The target is a SiaC family regulatory phosphoprotein domain-containing protein from Alphaproteobacteria.

Target sequence: MTTIFSSCGPPSDCWDVMEIISKKSNRMPGVSHDVEAGLVTINGEAYPEDVTASFEPIIESLSEILAGPEARPVEIRFELQYFNSGSSRKILEIIRLIETAPVAHKVSWVADPEDDEMIDHGNRFSRAVPDLAFAIVEEEL

Starting nanobody, numbered sequentially along the chain: EVQLVESGGGLVQAGESLRLSCAASGSLSEYIGLGWYRQPPGKQREGVAAIVSNDRKLYAESVKGRFAISKANAKNTVYLQMNSLRPEDTAVYYCKVIDLFNSYWGQGTQVTVSS

Structure prediction before any mutation:
């Protein structure tokens, strides 16, 4: 994946460092890492034909972020509008990876407040990872 | 049914080393995560080290460079090598393995580091 990384100087010359980990497509979410903000965003829909192959690059890249030499707490923000059952298992695997990391990361599960099904998914995932800070965040219009 | 048995804890002086072992009753290849956690006196349990997919190793910042996690699949055993121990490493150390839906914990082994 294309990675753009730069160091920041004084505020007048500095912009947020953003890494594109995976490009958004019709069948897979986009994944980006705002290094300065400590934020990884996973946004879009997930219904790939080959679930394992499609998620492997995301899992590898997230593992590197979680294990990096300056492994600091990161917020992992899920902004998913849809995912199929095969992707649901991979999403859970990602969340379990985050929980397993020795650094105390957190997850934000962003859902439309009118999307009862997506909120229910977030609640189920939250219950599966009791050792992880996991918040369901209502999407603003 | 998964059983995990930790061993190797004890009382040591600061600067010394210990090696913890965690023997699992099942095959390690069936788990997606293997890790060590610790609970210091009067504090919440915290992560120490983990092995995740593709044998990637994760460490808490406080132990990085001093502790090393490893595994021996043939022995169904996870290890934690703890070097340059400090009094603040004093805790009950727990082994944890996870599959997709379940977490399994050992009973813990006490490590006490005196100054």
């Amino acid at each position: 994946m294309t990675t753009i990384f730069s160091s920041c100087g004084p505020p007048s010359d500095c912009w947020d460092v953003m890494e594109i980990i995976s490009k958004k497509s019709n069948r897979m979410p986009g994944v980006s890492h705002d290094v300065e903000a400590g934020l990884v965003t996973i946004n879009g829909e997930a219904y790939p034909e080959d679930v394992t192959a499609s998620f492997e690059p995301i899992i590898e890249s997230l593992s590197e972020i979680l294990a990096g030499p300056e492994a600091r707490p990161v917020e992992i923000r899920f902004e998913l509008q849809y995912f199929n059952s095969g992707s649901s298992r991979k999403i859970l695997e990602i969340i379990r990876l985050i929980e397993t990391a020795p650094v105390a990361h957190k997850v934000s599960w962003v859902a439309d407040p009118e999307d009862d099904e997506m909120i229910d998914h977030g609640n189920r995932f939250s219950r599966a990872v009791p050792d992880l800070a996991f918040a369901i965040v209502e999407e603003e219009l | 049914e998964v059983q995990l048995v930790e061993s190797g804890g004890g009382l040591v002086q600061a600067g010394e080393s210990l090696r913890l072992s965690c023997a699992a009753s099942g095959s390690l290849s069936e788990y997606i995560g293997l890790g060590w956690y610790r609970q210091p006196p009067g504090k919440q349990r915290e992560g120490v080290a983990a092995i995740v997919s593709n044998d990637r190793k994760l460490y808490a910042e406080s132990v990085k460079g001093r502790f090393a996690i490893s595994k021996a699949n043939a022995k169904n055993t996870v290890y934690l090598q703890m070097n340059s121990l400090r009094p603040e490493d004093t805790a009950v150390y727990y082994c944890k393995v996870i599959d997709l839906f379940n977490s399994y914990w050992g009973q813990g082994t006490q490590v006490t580091v005196s100054s």

All structures and binding outcomes here come from computed models rather than measurements.

## Trial 1

What does I98E, in the binder's CDR3, do to the starting design?

Result: It is expected to hurt greatly. I98 rests against target R96, but the variant cannot be placed reliably. Glutamate could in principle pair with arginine, yet this spot probably needs a nonpolar side chain against the arginine's hydrocarbon stem. The starting design remains the incumbent.

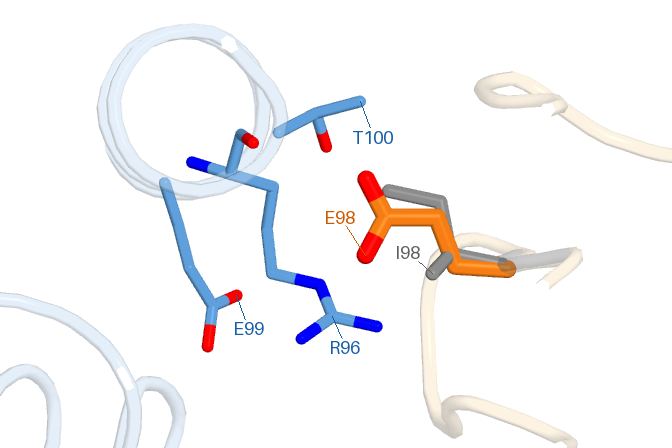
I98E overlaid on the earlier pose near target R96, E99 and T100, with the old side chain gray, the new one orange and target residues blue. Only one of the repeated predictions is pictured each time, with dashes for its possible hydrogen bonds; a bond that most other predictions lack is treated as absent in the text.

## Trial 2

How does A50E in CDR2 fare?

Result: This substitution is expected to hurt badly and is dropped. The methyl group of A50 sits against target T100, and with glutamate the model finds no dependable pose. There may be too little room for a long, polar side chain.

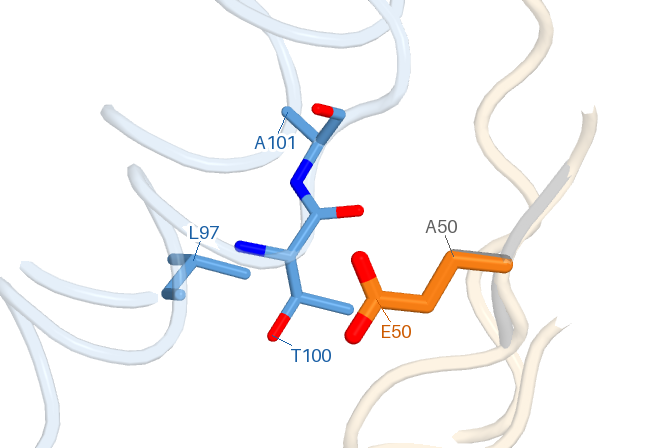
A50E overlaid on the earlier pose, with target L97, T100 and A101.

## Trial 3

What happens when L58I in CDR2 is combined with N102P in CDR3?

Result: The pair is expected to hurt severely, and neither is kept. Binder L58 lies against target A67, A101 and P102, while the backbone of binder N102 hydrogen-bonds to target R96. No trustworthy complex emerges. Isoleucine branches closer to the backbone and proline restricts it, but this trial cannot separate their effects.

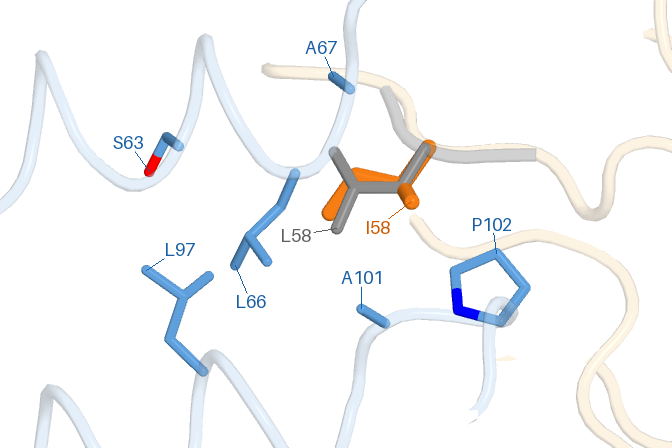
L58I overlaid on the earlier pose, with target S63, L66, A67, L97, A101 and P102.

## Trial 4

What is the effect of I32W in CDR1 together with S103Q in CDR3?

Result: Together they are expected to hurt greatly, so both are discarded. Binder I32 grazes target E93 and R96, and binder S103 hydrogen-bonds to R96. The variant's placement is uncertain. Both replacements are larger, so crowding is plausible at either site.

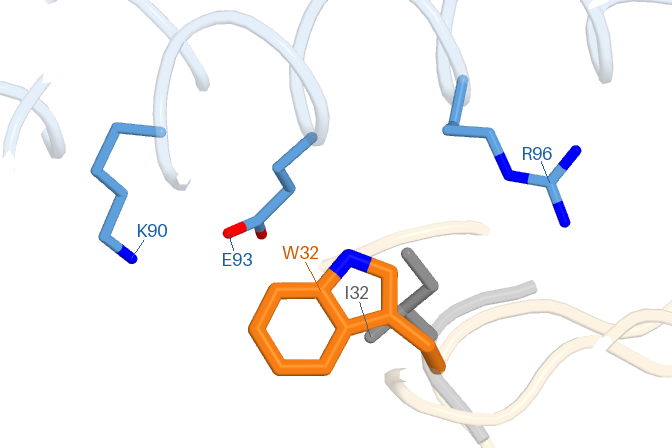
I32W overlaid on the earlier pose, with target K90, E93 and R96.

## Trial 5

How does L58M in CDR2 compare with the incumbent?

Result: It is expected to help, and L58M is carried forward. Methionine keeps leucine's contacts with target A67, A101 and P102 and also reaches S63 and L97. Its flexible, unbranched chain probably fits this largely nonpolar patch more fully.

Elsewhere, binder K96 gains a salt bridge to target E99, and a backbone hydrogen bond to target R96 shifts from binder N102 to F101. Binder R56 loses its packing against target E64.

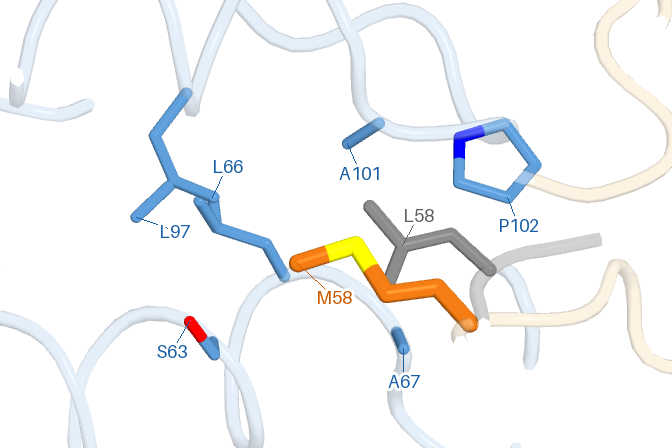
L58M with target S63, L66, A67, L97, A101 and P102.

## Trial 6

What does L100I do in CDR3?

Result: The swap is expected to hurt, so leucine stays. Isoleucine retains the packing on target L92 and E93 and the backbone hydrogen bond to R96, but loses R89. Binder M58 trades target S63 for L66, and binder R56 regains packing on target E64. These mixed changes offer no clear cause.

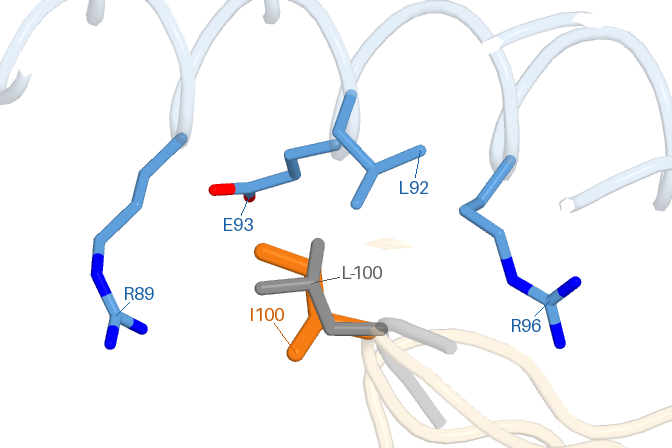
L100I with target R89, L92, E93 and R96.

## Trial 7

How does the incumbent respond to I98V in CDR3?

Result: Valine is expected to help and joins the incumbent. Here I98 touches target R96, E99 and T100, whereas V98 touches only R96, so added contact is not the explanation. Given the glutamate outcome, the position seems to favor a compact nonpolar residue, which may let the loop settle more easily.

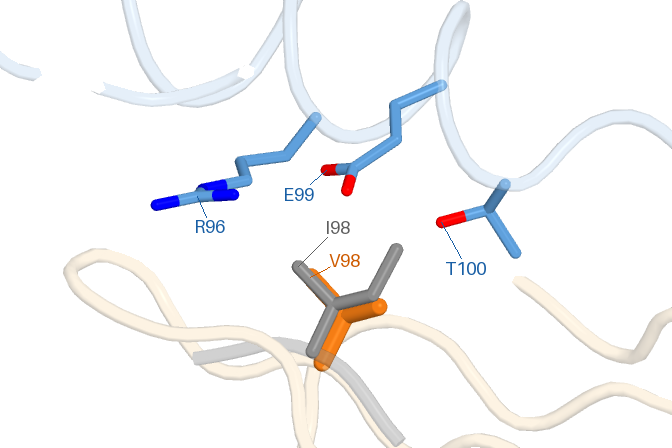
I98V with target R96, E99 and T100.

## Trial 8

What follows from R56V in CDR2 plus F101E in CDR3?

Result: The combination is expected to help, and both substitutions are kept. Binder R56 forms salt bridges with target E60 and E64 and lies against S63 and E64; valine keeps only the S63 contact. Binder E101 makes the same backbone hydrogen bond to target R96 as phenylalanine.

The salt bridges appear dispensable in this combination, perhaps because water competes for exposed charges. Neither substitution can be credited individually.

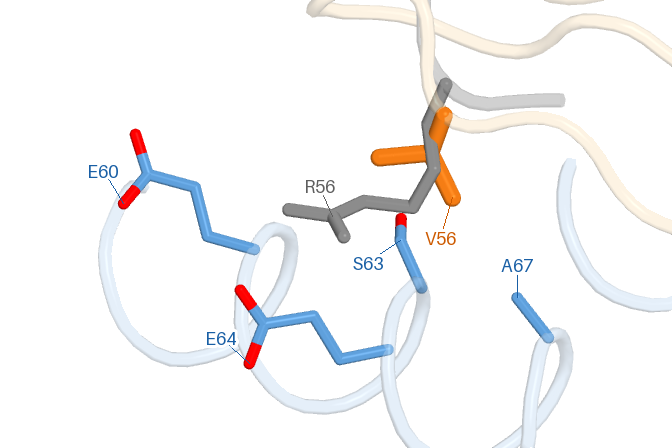
R56V with target E60, S63, E64 and A67.

## Trial 9

What difference does L34N in CDR1 make?

Result: L34N is expected to help, giving a new incumbent. Both side chains only brush target T100, so the effect is probably indirect. Binder E30 gains a salt bridge with target R89, though it also nears the like-charged E93, and framework Y37 gains a hydrogen bond to the backbone of target E99. Binder V52 loses contact with target T100, and binder N54 loses its hydrogen bond to target E60.

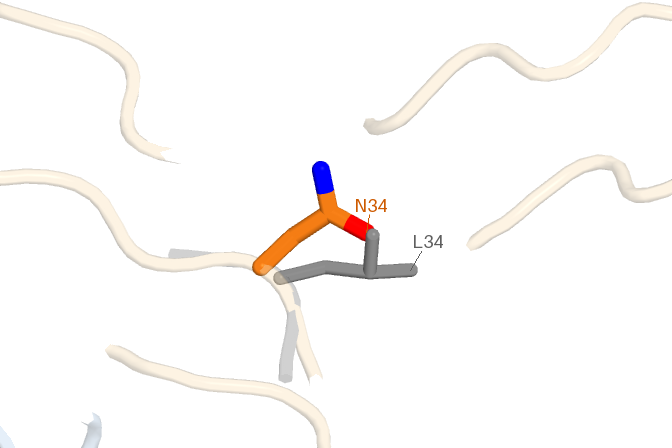
L34N, with no target residue near enough to be drawn.

## Trial 10

How does L100Y in CDR3 perform?

Result: Tyrosine is expected to hurt and is set aside. It keeps the contact with target L92 and the backbone hydrogen bond to R96, but touches R89 in place of E93. Binder N54 also loses a hydrogen bond to target S63. The bulky ring may fit this helix surface less well than leucine.

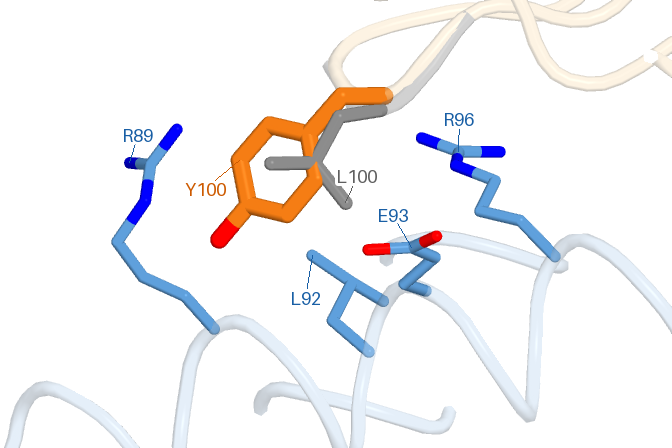
L100Y with target R89, L92, E93 and R96.

## Trial 11

What is the outlook for S103E in CDR3?

Result: It is expected to hurt greatly, so serine remains. In the incumbent, S103 hydrogen-bonds to target E99, while the variant has no reliable pose. Glutamate would replace a small hydrogen-bond donor with a longer, negative side chain, plausibly causing both crowding and repulsion.

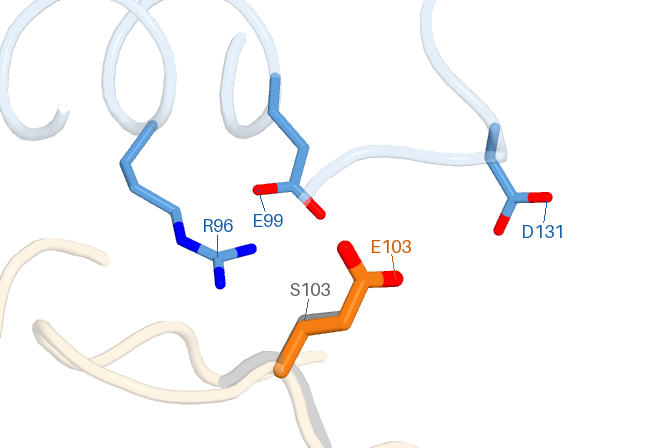
S103E overlaid on the earlier pose, with target R96, E99 and D131.

## Trial 12

What does E30S in CDR1 change?

Result: It is expected to make little difference and is not adopted. Serine has no steady target contact, removing both the salt bridge to target R89 and the unfavorable approach to E93. Those effects may cancel. Binder V52 and V98 gain packing on target T100, and V98 also on E99, without a net benefit.

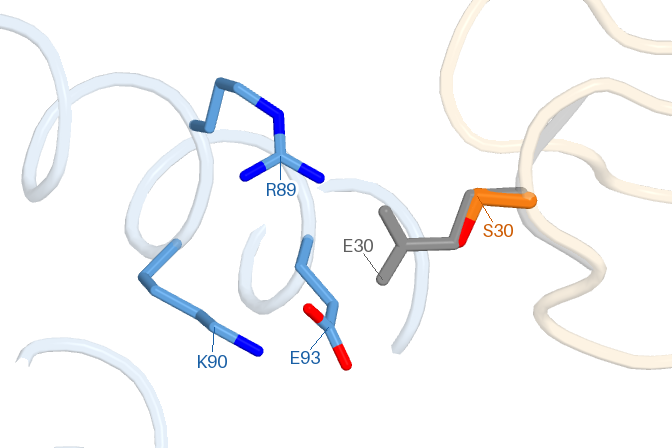
E30S with target R89, K90 and E93.

## Trial 13

How does E101D in CDR3 measure up?

Result: Predicted binding is about the same, and E101 stays. Both residues hydrogen-bond to target R96 through the backbone, which probably explains why shortening the side chain matters so little.

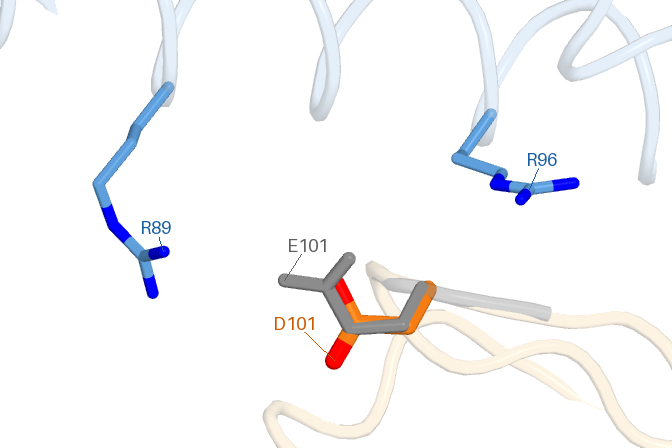
E101D with target R89 and R96.

## Trial 14

What comes of K57F in CDR2?

Result: Phenylalanine is expected to hurt badly and is rejected. Binder K57 has only marginal contact with target A67, yet the variant cannot be positioned with confidence. The contacts do not explain this, though the ring might disturb the neighboring V56 and M58.

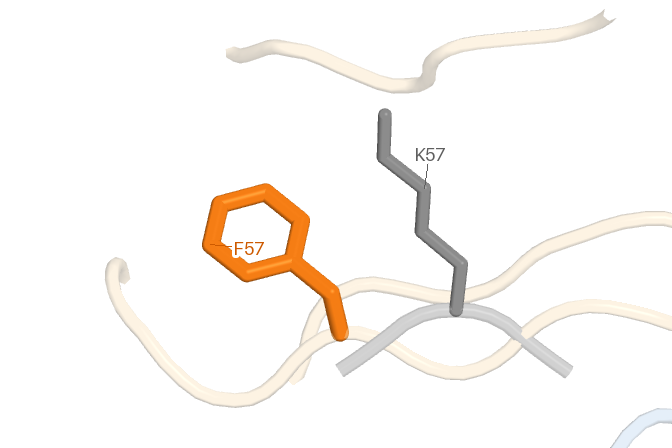
K57F, with no target residue close enough to appear.

## Trial 15

What does N102P in CDR3 do on its own?

Result: It is expected to hurt greatly, leaving the incumbent unchanged. Asparagine and proline both just skim target R96. Binder V98 gains contact with target T100, while binder N54 loses its hydrogen bond to target S63. These small shifts hardly explain the loss, but proline may strain the loop holding R96. It could also account for trial 3, leaving L58I unresolved.

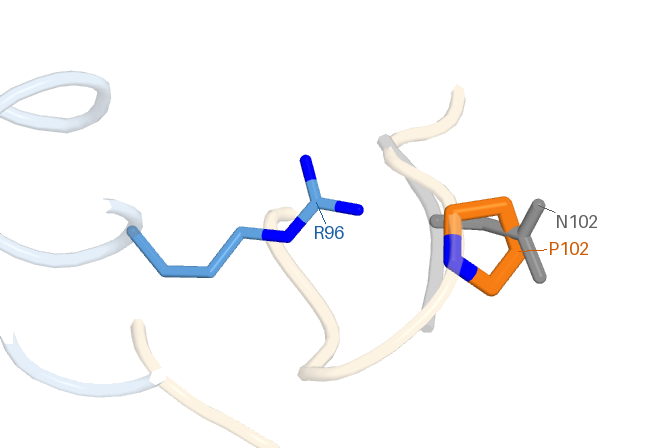
N102P with target R96.

## Trial 16

How does A50Q in CDR2 turn out?

Result: Glutamine is expected to hurt severely, so alanine is retained. The snug contact of A50 with target T100 gives way to an uncertain pose. Since neutral glutamine fares as poorly as glutamate, size or polarity is a likelier problem than charge alone.

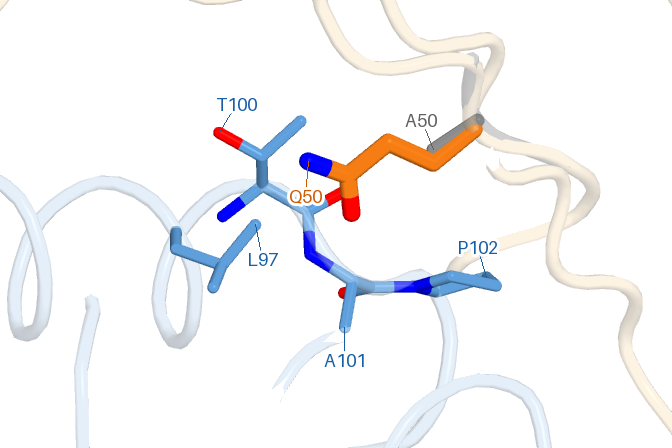
A50Q overlaid on the earlier pose, with target L97, T100, A101 and P102.

## Trial 17

What effect does Y59R in CDR2 have?

Result: This change is expected to hurt greatly and is not kept. Binder Y59 lightly touches target A71, P102 and V103, and arginine yields no dependable complex. Such faint contacts explain little; the ring may instead support the nanobody's own structure.

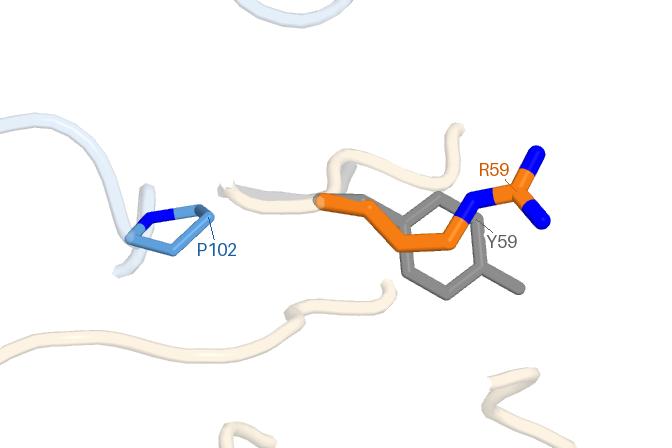
Y59R overlaid on the earlier pose, with target P102.

## Trial 18

How does L100I in CDR3 fare in the present incumbent?

Result: It is expected to leave binding essentially unchanged, and leucine stays. Isoleucine preserves the contacts with target L92, E93 and R96 and adds R89. Binder V98 gains target T100, and binder S103 gains a hydrogen bond to target R96. The contrast with trial 6 suggests that a substitution's effect depends on the surrounding design.

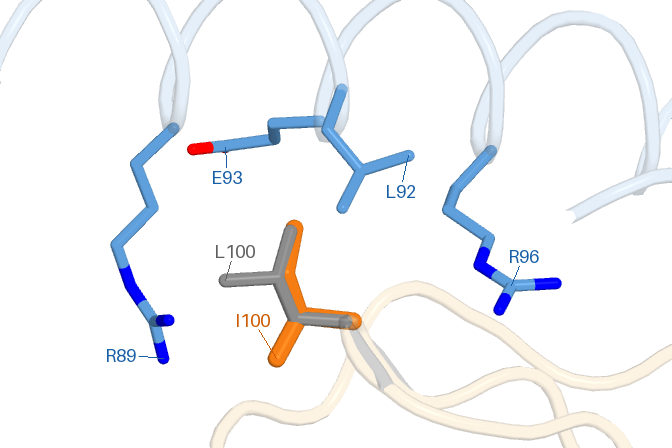
L100I with target R89, L92, E93 and R96.

## The final design

The best design carries L34N, R56V, L58M, I98V and F101E. It is predicted to bind far better than the start, with a confidently modelled interface.

Final sequence: EVQLVESGGGLVQAGESLRLSCAASGSLSEYIGNGWYRQPPGKQREGVAAIVSNDVKMYAESVKGRFAISKANAKNTVYLQMNSLRPEDTAVYYCKVVDLENSYWGQGTQVTVSS

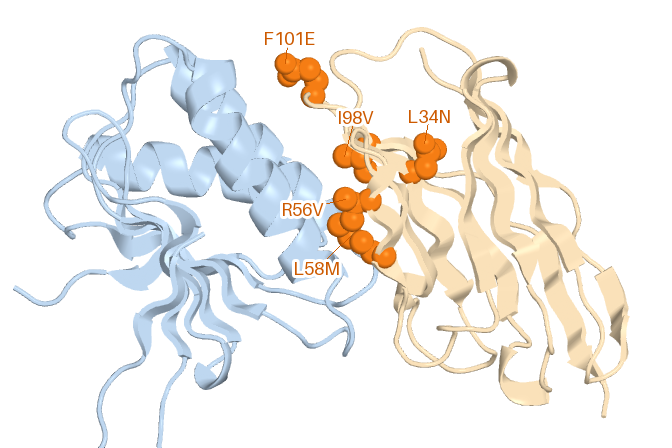
The whole final complex, with the target pale blue, the binder pale orange and side chains that differ from the start as orange spheres.

## What this target wants

The predictions favor a CDR3 that holds helical target R96 through backbone hydrogen bonds from binder positions 99 to 101. Around these, they favor compact valine at 98, leucine at 100 against target L92 and E93, and serine at 103. Binder S103, K96 and Y37 supply polar contacts to target E99.

In CDR2, the favored residues are small alanine at 50 against target T100 and flexible methionine at 58 against target L66, A67, A101 and P102. Binder V52 covers target L97, N54 and V56 meet target S63, and framework K64 bonds to the backbone of target G68 and P69. Valine at 56 and glutamate at 101 are supported only as a pair, while the salt bridge from binder E30 appears optional.

The predictions argue against long polar residues at binder position 50, glutamate at 98 or 103, tyrosine at 100 and proline at 102. Positions with little target contact also matter: they favor asparagine at 34, and keeping K57 and Y59 over phenylalanine and arginine.